A small, alanine-rich patch of helix ringed by charged side chains is an awkward thing to grip. It offers little nonpolar surface to bury, and anything that covers it also meets the neighbouring lysines, arginine and glutamates. Such a patch lies on the target here, a haem-binding domain-containing protein from Verrucomicrobiae, and the binder is a helical minibinder of 64 residues. All structures and binding outcomes below are computed predictions, not measurements.

Target sequence: MHLARLAILSAILMAGAGAHPHVEPPVEESKAERDALLTSKTLTLSEGLPHLAKEAAAFAREEKRRDTQTLADFKFYTPDVKPDPARDQRLRQILADPASLAMWTQKRCGGFHPDWSFNWRSGRKDIHALVCFGCKELMILSPEQQLRYNLTPAAFKKLQAELVPLRAKHPGKPAS

Starting binder: QYSGLSPEEVEAIYQRNFSQLPEDLRSSETLQEMYRKFKSDPNPETKNFLLNFVVGLLRDYQAQ

A model of the two together, with the target as the first chain:
Amino acid sequence: MHLARLAILSAILMAGAGAHPHVEPPVEESKAERDALLTSKTLTLSEGLPHLAKEAAAFAREEKRRDTQTLADFKFYTPDVKPDPARDQRLRQILADPASLAMWTQKRCGGFHPDWSFNWRSGRKDIHALVCFGCKELMILSPEQQLRYNLTPAAFKKLQAELVPLRAKHPGKPAS
Amino acid sequence: QYSGLSPEEVEAIYQRNFSQLPEDLRSSETLQEMYRKFKSDPNPETKNFLLNFVVGLLRDYQAQ
């Protein structure tokens, strides 16, 4: 399955921890995926399990005792959340705005861990945006490409404000 | 961090940590999948994922 190819993204995350000559994608490269969100009929959210590295035992126990799904080789709780219409609109605007993203830079953040997945469709293509609060990063995933960005400080703050109130299943405290 | 270890060294570290885990943590689906991936393709990614997770499991268990 090509979704199991997040081993490629995992290798990129490992390479990001080690020095590696690599041209990071510009924000424009995700434009098609971001624009599709503005007109998509669907936007759902998936809540992430505890941090695999920092909360390993909590992750393992939640994986065993709760209903979960795998999106792009990361684990999330089920069922998905459908945000109310006002939040839905604000989230679409945040994620579609190129000012929300900056070119990725290597950080010491303990590894990418998606706290949330945003899920939408463009035609028959499943598109995901994975947000990591610890790294302040967003990954945009489509069948064609996997793009990693920094979140700008303004976008990070807005996403936290929208998503913290939606935490429902994660057993730990909202901030980590 | 573990990418420079031989597969044999990774296996030894894995088994030492795994044997100290309680059954509910040893049965983690994610741990089992990471081990399978390491055994089938022992590369820097699979070595690091496996050892980081099993060490984290034992660390958390022993801190309780």
């Amino acid at each position: 399955m090509h979704l199991a190819r997040l081993a490629i993204l995992s290798a990129i995350l490992m390479a990001g921890a080690g020095a590696h000559p690599h041209v990071e994608p510009p924000v424009e490269e995700s434009k098609a995926e971001r624009d599709a969100l503005l007109t998509s009929k669907t936007l759902t959210l998936s809540e992430g399990l505890p941090h695999l590295a920092k909360e390993a035992a909590a992750f393992a126990r939640e994986e065993k005792r709760r209903d979960t799904q795998t999106l792009a080789d990361f684990k999330f709780y089920t069922p998905d959340v459908k945000p109310d219409p006002a939040r839905d609109q604000r989230l679409r605007q945040i994620l579609a705005d190129p000012a929300s993203l900056a070119m990725w830079t290597q950080k010491r953040c303990g590894g990418f861990h998606p706290d949330w997945s945003f899920n939408w469709r463009s035609g028959r293509k499943d598109i995901h945006a994975l947000v990591c609060f610890g790294c302040k990063e967003l990954m945009i995933l489509s069948p064609e490409q996997q793009l990693r960005y920094n979140l700008t400080p303004a976008a990070f703050k807005k996403l936290q404000a929208e998503l913290v109130p939606l935490r429902a299943k994660h057993p730990g405290k909202p901030a980590s | 961090q573990y990418s420079g270890l031989s597969p044999e060294e990774v296996e030894a570290i894995y088994q030492r940590n795994f044997s100290q885990l309680p059954e509910d943590l040893r049965s983690s689906e994610t741990l089992q999948e990471m081990y399978r991936k390491f055994k089938s393709d022992p590369n820097p990614e699979t070595k690091n994922f496996l050892l980081n997770f099993v060490v984290g499991l034992l660390r958390d268990y022993q801190a309780q």

Each step alters the baseline, meaning the best design so far. Target residues are labelled as such, and all others belong to the binder.

## Step 1: E45W/R59K/D60Y/Q64E

In helix 4, E45 hydrogen-bonds to target S10, R59 to the backbone of target A53, and D60 to the backbone of target A56 and A57. The terminal Q64 grazes target R61. Changing all four gives a large predicted loss, with no reliable bound arrangement. Tyrosine probably cannot reproduce the short aspartate's backbone bonds, though the blame may be shared.

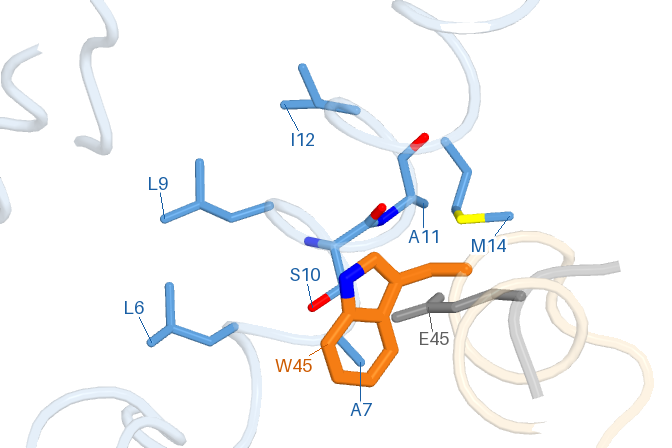
E45W overlaid on the baseline pose near target S10 and M14, with the old side chain gray, the new one orange and target residues blue. Throughout, dashed lines are the polar contacts of just the one model drawn; the text goes by what most predictions agree on, which may be fewer bonds.

## Step 2: E23D/D24K/M34F

D24 in helix 2 forms a salt bridge with target R61, while E23 only brushes target K64 and M34, in helix 3, brushes target L52. The set is predicted to impair binding severely. The binder's placement becomes uncertain, plausibly because D24K turns an attraction to the arginine into a repulsion.

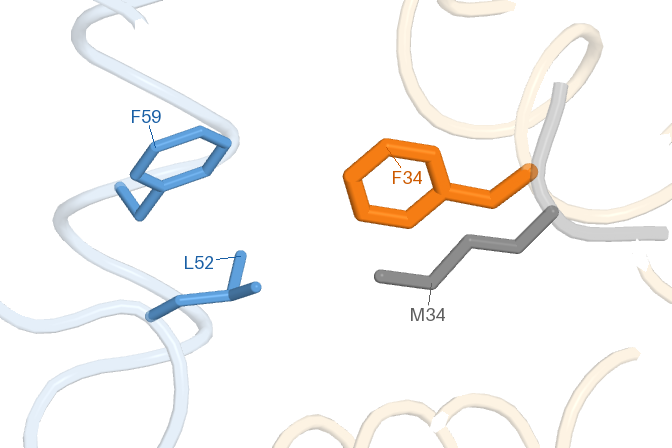
M34F overlaid on the baseline pose beside target L52 and F59.

## Step 3: E23D/L25M/E29P/L57W

L25 rests against target A57 and R61, and L57 against target A56. E29, in helix 3, pairs with target K75 but lies near target E63, and E23 skims target K64. These changes are expected to hurt badly, and no dependable complex emerges. Proline may disturb helix 3, or tryptophan may be too large for the leucine's place.

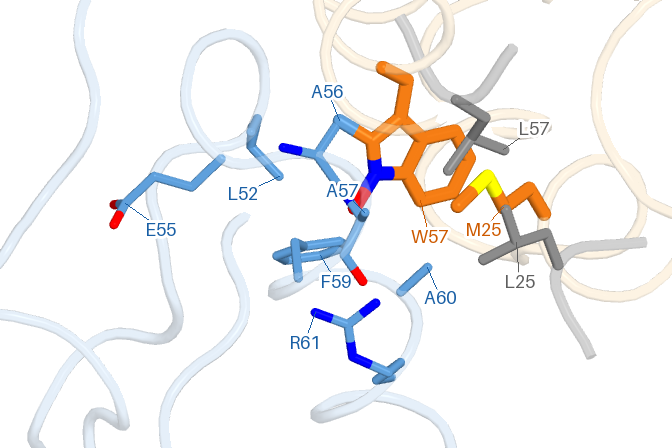
L57W and L25M with target A56, A57, A60 and R61.

## Step 4: L25Q/E45Y/N48M

This step replaces the leucine on target A57 and R61, the glutamate bonded to target S10, and an asparagine at the fringe of target M14. A large predicted loss follows, leaving the new contacts undefined. Polar glutamine is a likely contributor, since it would cover an alanine's methyl group less favorably than leucine does.

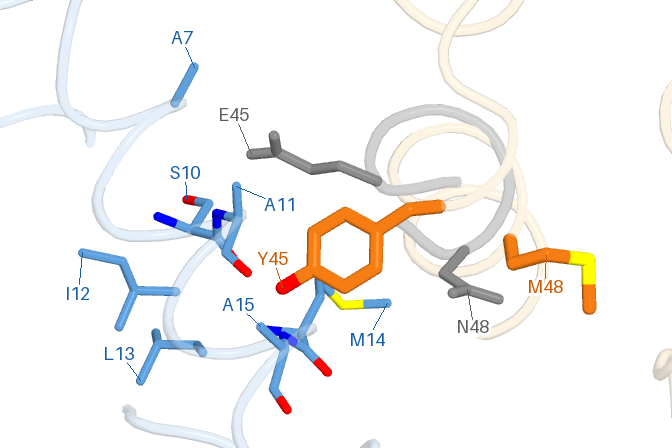
E45Y and N48M superimposed on the baseline pose near target S10 and M14.

## Step 5: E29W/F53Y/R59S/Q64E

F53 in helix 4 nestles among target L52, A56 and F59. E29 pairs with target K75, R59 bonds to the backbone of target A53, and Q64 just reaches target R61. Predicted binding falls sharply, and the binder has no settled position. Tyrosine may push a hydroxyl into a nonpolar contact, and serine is probably too short to keep the arginine's bond.

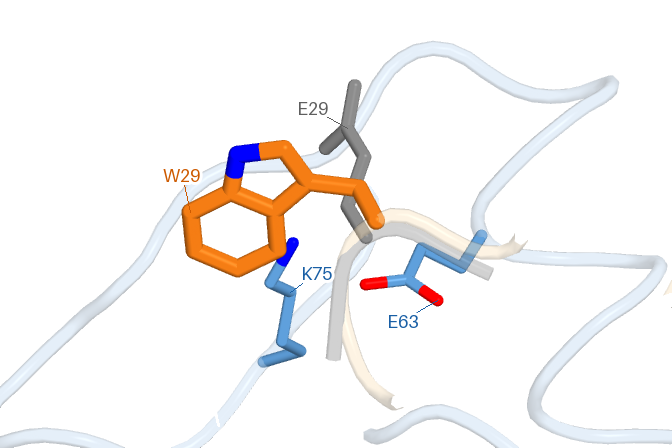
E29W overlaid on the baseline pose with target E63 and K75.

## Step 6: L25P/S27D/D60N

In helix 2, L25 covers target A57 and R61, and S27 hydrogen-bonds to target K64. D60 holds the backbone of target A56 and A57. The combination is expected to hurt greatly and yields no trustworthy pose. Proline could distort helix 2, while neutral asparagine would accept backbone hydrogen bonds less strongly than aspartate.

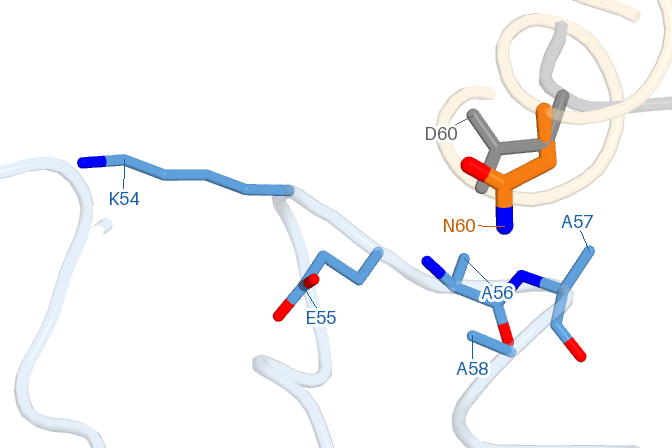
D60N superimposed on the baseline pose beside target A56 and A57.

## Step 7: S19A

S19 sits in helix 1 and has no lasting contact with the target. Alanine here is predicted to impair binding, though less drastically than the preceding sets. The variant cannot be placed with confidence, and the contacts do not explain why.

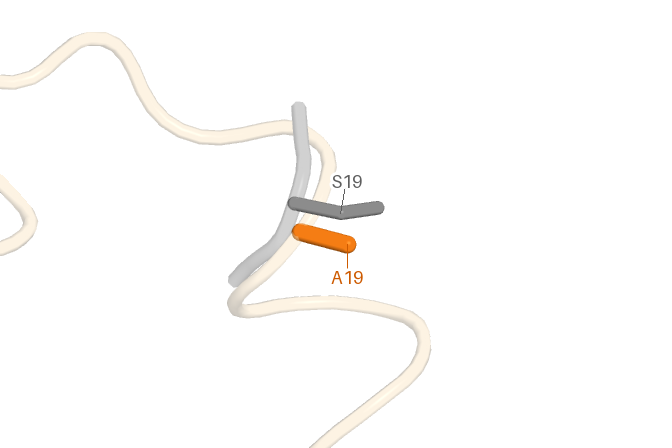
S19A, with no target residue near enough to draw.

## Step 8: Y2F/E29K/E45Q

Y2 makes no steady contact, E29 lies between the like charge of target E63 and the opposite charge of target K75, and E45 bonds to target S10. The result is a large predicted gain, and all three changes enter the baseline.

K29 lightly touches target E63, while F2 and Q45 have no stable partner. Elsewhere, F49 shifts from target S10 to target I8, S28 loses a hydrogen bond to target E63, and R59 adds one to the backbone of target K54. Relieving the repulsion with target E63 may outweigh the lost salt bridge. However, no change is isolated, and removing E29 did not rescue the sets in steps 3 and 5.

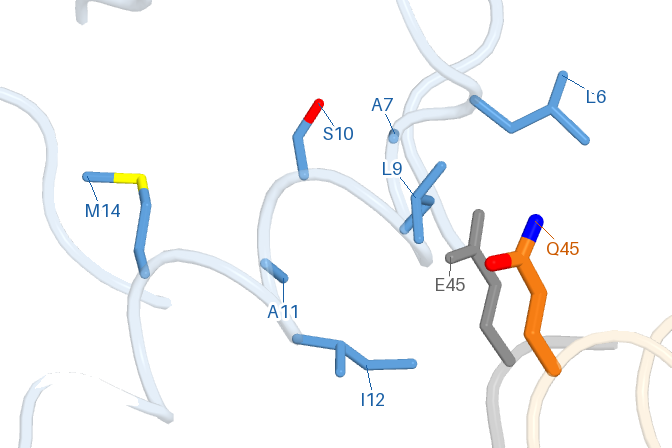
E45Q with target A7, S10 and A11.

## Step 9: D24E/T30A/F49H/L57H

T30 in helix 3 lies against target F59 and hydrogen-bonds to target E63 through both side chain and backbone. D24 pairs with target R61, F49 touches target I8, and L57 covers target A56. Against the new baseline, this set brings a large predicted loss and no clear docking. Alanine lacks the threonine's hydroxyl and the histidines add polarity to nonpolar contacts, either of which could matter.

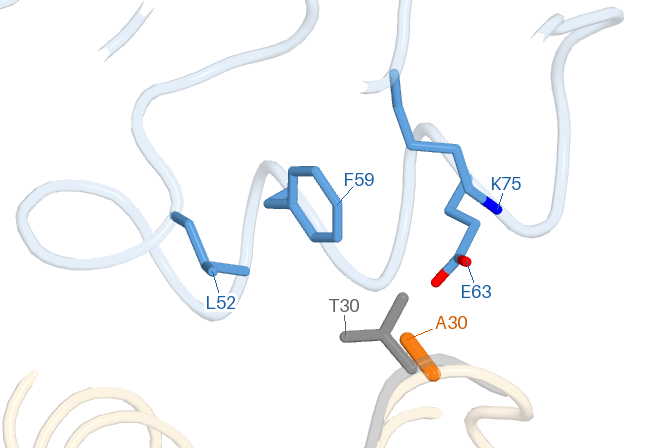
T30A overlaid on the baseline pose near target F59 and E63.

## Step 10: L25Y

The leucine lying over target A57 and R61 is now changed alone. Tyrosine is predicted to impair binding heavily, with no reliable contacts to inspect. The spot probably needs leucine's compact, branched, nonpolar shape, a reading consistent with the losses of the sets containing methionine, glutamine or proline here.

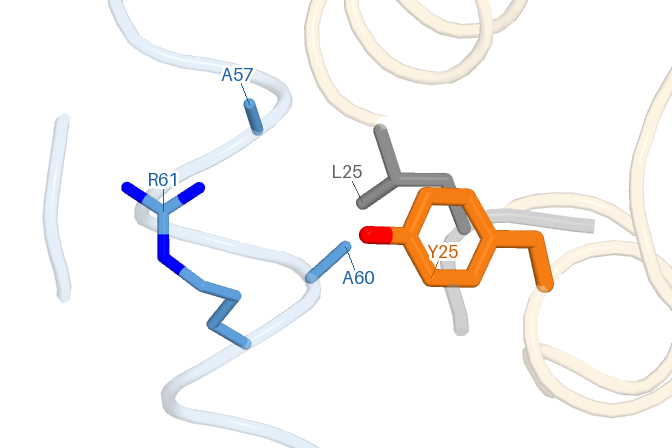
L25Y beside target A57, A60 and R61.

## Step 11: F49Q/L57W/D60A

All three positions are in helix 4, with F49 on target I8, L57 on target A56, and D60 bonded to the backbone of target A56 and A57. The predicted loss is large, and the binding geometry is unresolved. Alanine cannot make the aspartate's side-chain bonds, and tryptophan may hold the helix away from the target.

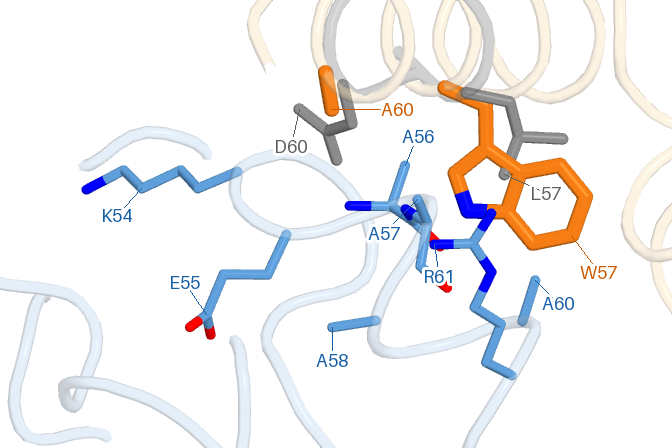
L57W and D60A superimposed on the baseline pose near target A56 and A57.

## Step 12: S28K/F53V/D60M

The loop residue S28 skims target A60 and E63. F53 meets target L52, A56 and F59, and D60 bonds to the target backbone. Together the replacements are expected to hurt severely. No convincing complex forms, perhaps because valine falls short of the ring's reach and methionine offers no carboxylate.

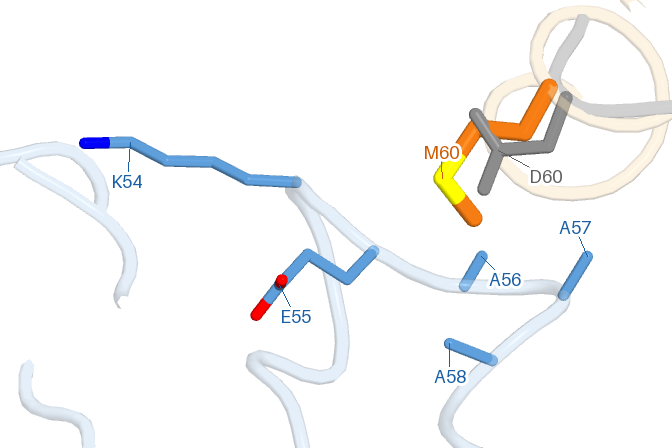
D60M overlaid on the baseline pose with target E55, A56 and A57.

## Step 13: F53E

This single change puts an acid in place of the ring that contacts target L52, A56 and F59. It causes a large predicted loss and leaves the pose uncertain. Burying a charge there is probably costly. Sets with tyrosine or valine here also lost, suggesting that both size and nonpolar character count.

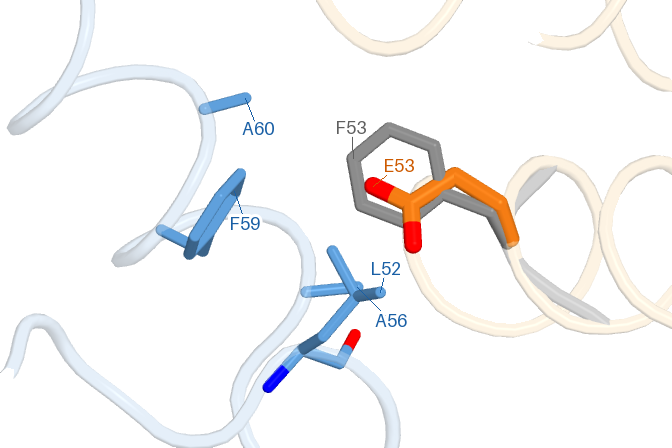
F53E superimposed on the baseline pose among target L52, A56 and F59.

## Step 14: F49M/F53Q/G56R/R59D

Along helix 4, F49 touches target I8, F53 fills the nonpolar patch, G56 grazes target A56, and R59 bonds to the backbone of target A53 and K54. The changes are predicted to impair binding greatly, and no firm placement results. Besides the lost ring, arginine may crowd the space glycine leaves, and aspartate cannot donate hydrogen bonds to backbone carbonyls.

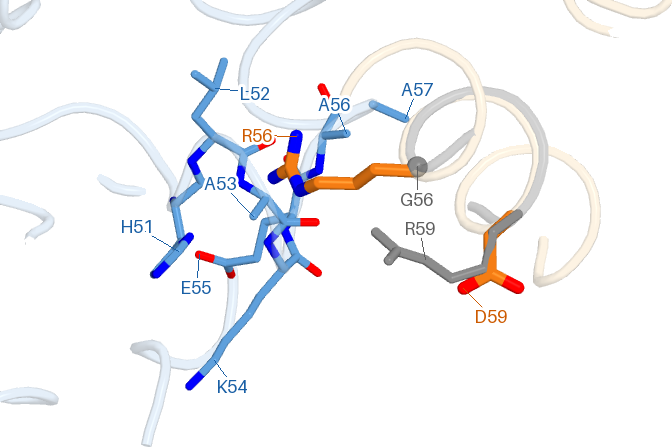
R59D and G56R overlaid on the baseline pose near target A53, K54 and A56.

## Step 15: L25Y/S27W/L57I/D60M

L25 and L57 cover target A57 and A56 respectively, S27 bonds to target K64, and D60 bonds to the target backbone. The outcome is a large predicted loss without a well-defined interface. L25Y was sufficient for such a loss in step 10, so little can be learned about the other three changes.

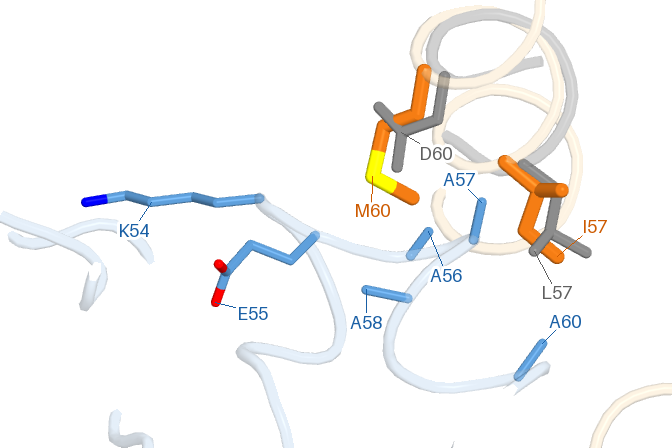
D60M and L57I superimposed on the baseline pose beside target A56, A57 and A60.

## Step 16: S27T

S27, in helix 2, hydrogen-bonds to target K64. Threonine is predicted to improve binding and joins the baseline. T27 keeps the bond, and its extra methyl group may help orient the hydroxyl, although the unchanged contact does not itself explain the gain.

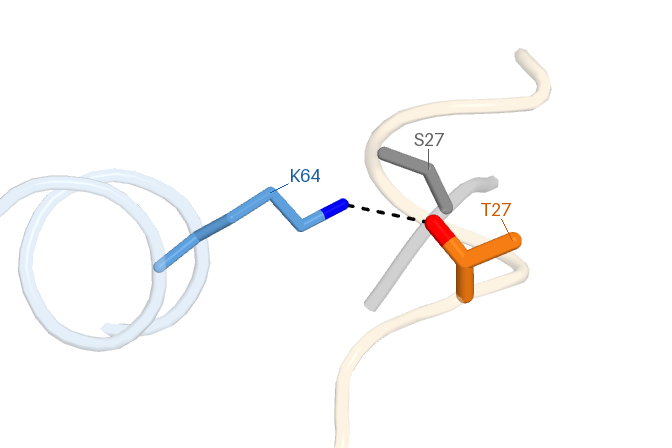
S27T with target K64.

## Step 17: S28A/P44A/F49N

S28 lightly touches target A60 and E63, whereas neither P44 nor F49 has a steady target contact in this baseline. Predicted binding is essentially unchanged, so the set is not kept. A28 settles against target A60, and A44 and N49 find no partner. The ring at position 49 appears dispensable in this setting.

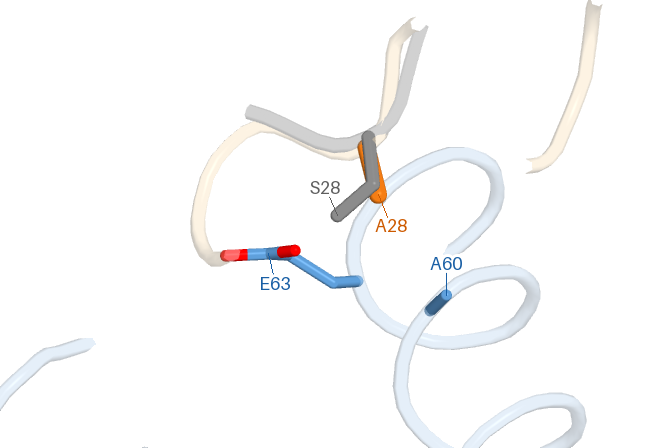
S28A beside target A60 and E63.

## Step 18: S19A/S28A/V55K/Q64E

S19 and V55 have no lasting target contact, S28 brushes target A60 and E63, and Q64 grazes target R61. This set is expected to help, and it becomes the baseline.

E64 forms a salt bridge with target R61, A28 rests on target A60, and K29 now lies against target E63. A19 and K55 make no steady contact. The salt bridge is a plausible contributor, but no single change can take the credit. S19A alone was a predicted loss, S28A belonged to a neutral set, and Q64E appeared in two losing sets that also altered central contacts.

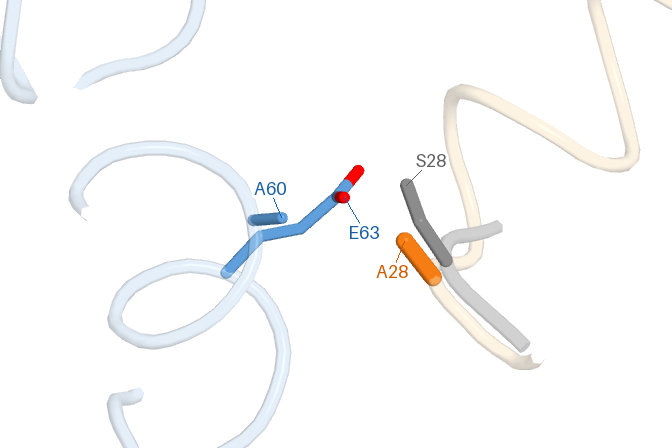
S28A with target A60 and E63.

## The resulting design

The design from step 18 is the best overall. It carries Y2F/S19A/S27T/S28A/E29K/E45Q/V55K/Q64E and shows a large predicted gain over the start, with a confidently modelled interface.

Final binder: QFSGLSPEEVEAIYQRNFAQLPEDLRTAKTLQEMYRKFKSDPNPQTKNFLLNFVKGLLRDYQAE

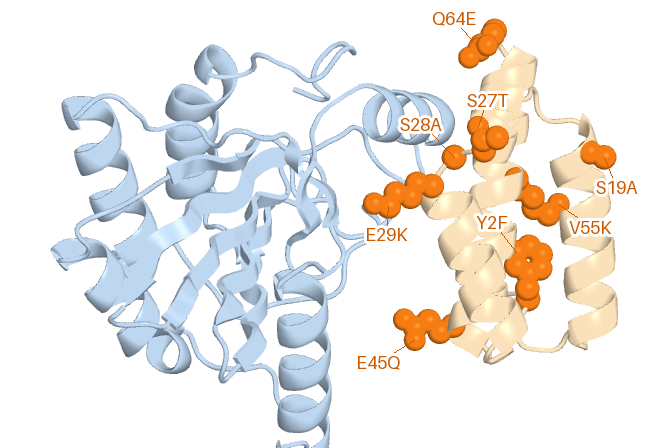
The whole final complex, with the target pale blue, the binder pale orange and side chains that differ from the start as orange spheres.

## What this target wants

The predictions favor a closely fitted nonpolar centre: phenylalanine at binder position 53 against target L52, A56 and F59, and leucines at 25 and 57 over target A57 and A56. Single changes support the importance of F53 and L25, while the case for L57 rests on combined changes. A small alanine at 28 fits against target A60.

Around that centre, they favor hydrogen-bonding side chains of the appropriate reach: D60 and R59 for the target backbone, T30 for target E63, and threonine over serine at 27 for target K64. The preferred design also matches the charged rim, with acids at 24 and 64 facing target R61 and lysine at 29 beside target E63. Of these polar preferences, only T27 is tested alone.

The predictions argue against an acid at 53 or a tyrosine at 25 and, less directly, against bulky rings at 57, a positive charge at 24, or giving up the aspartate at 60.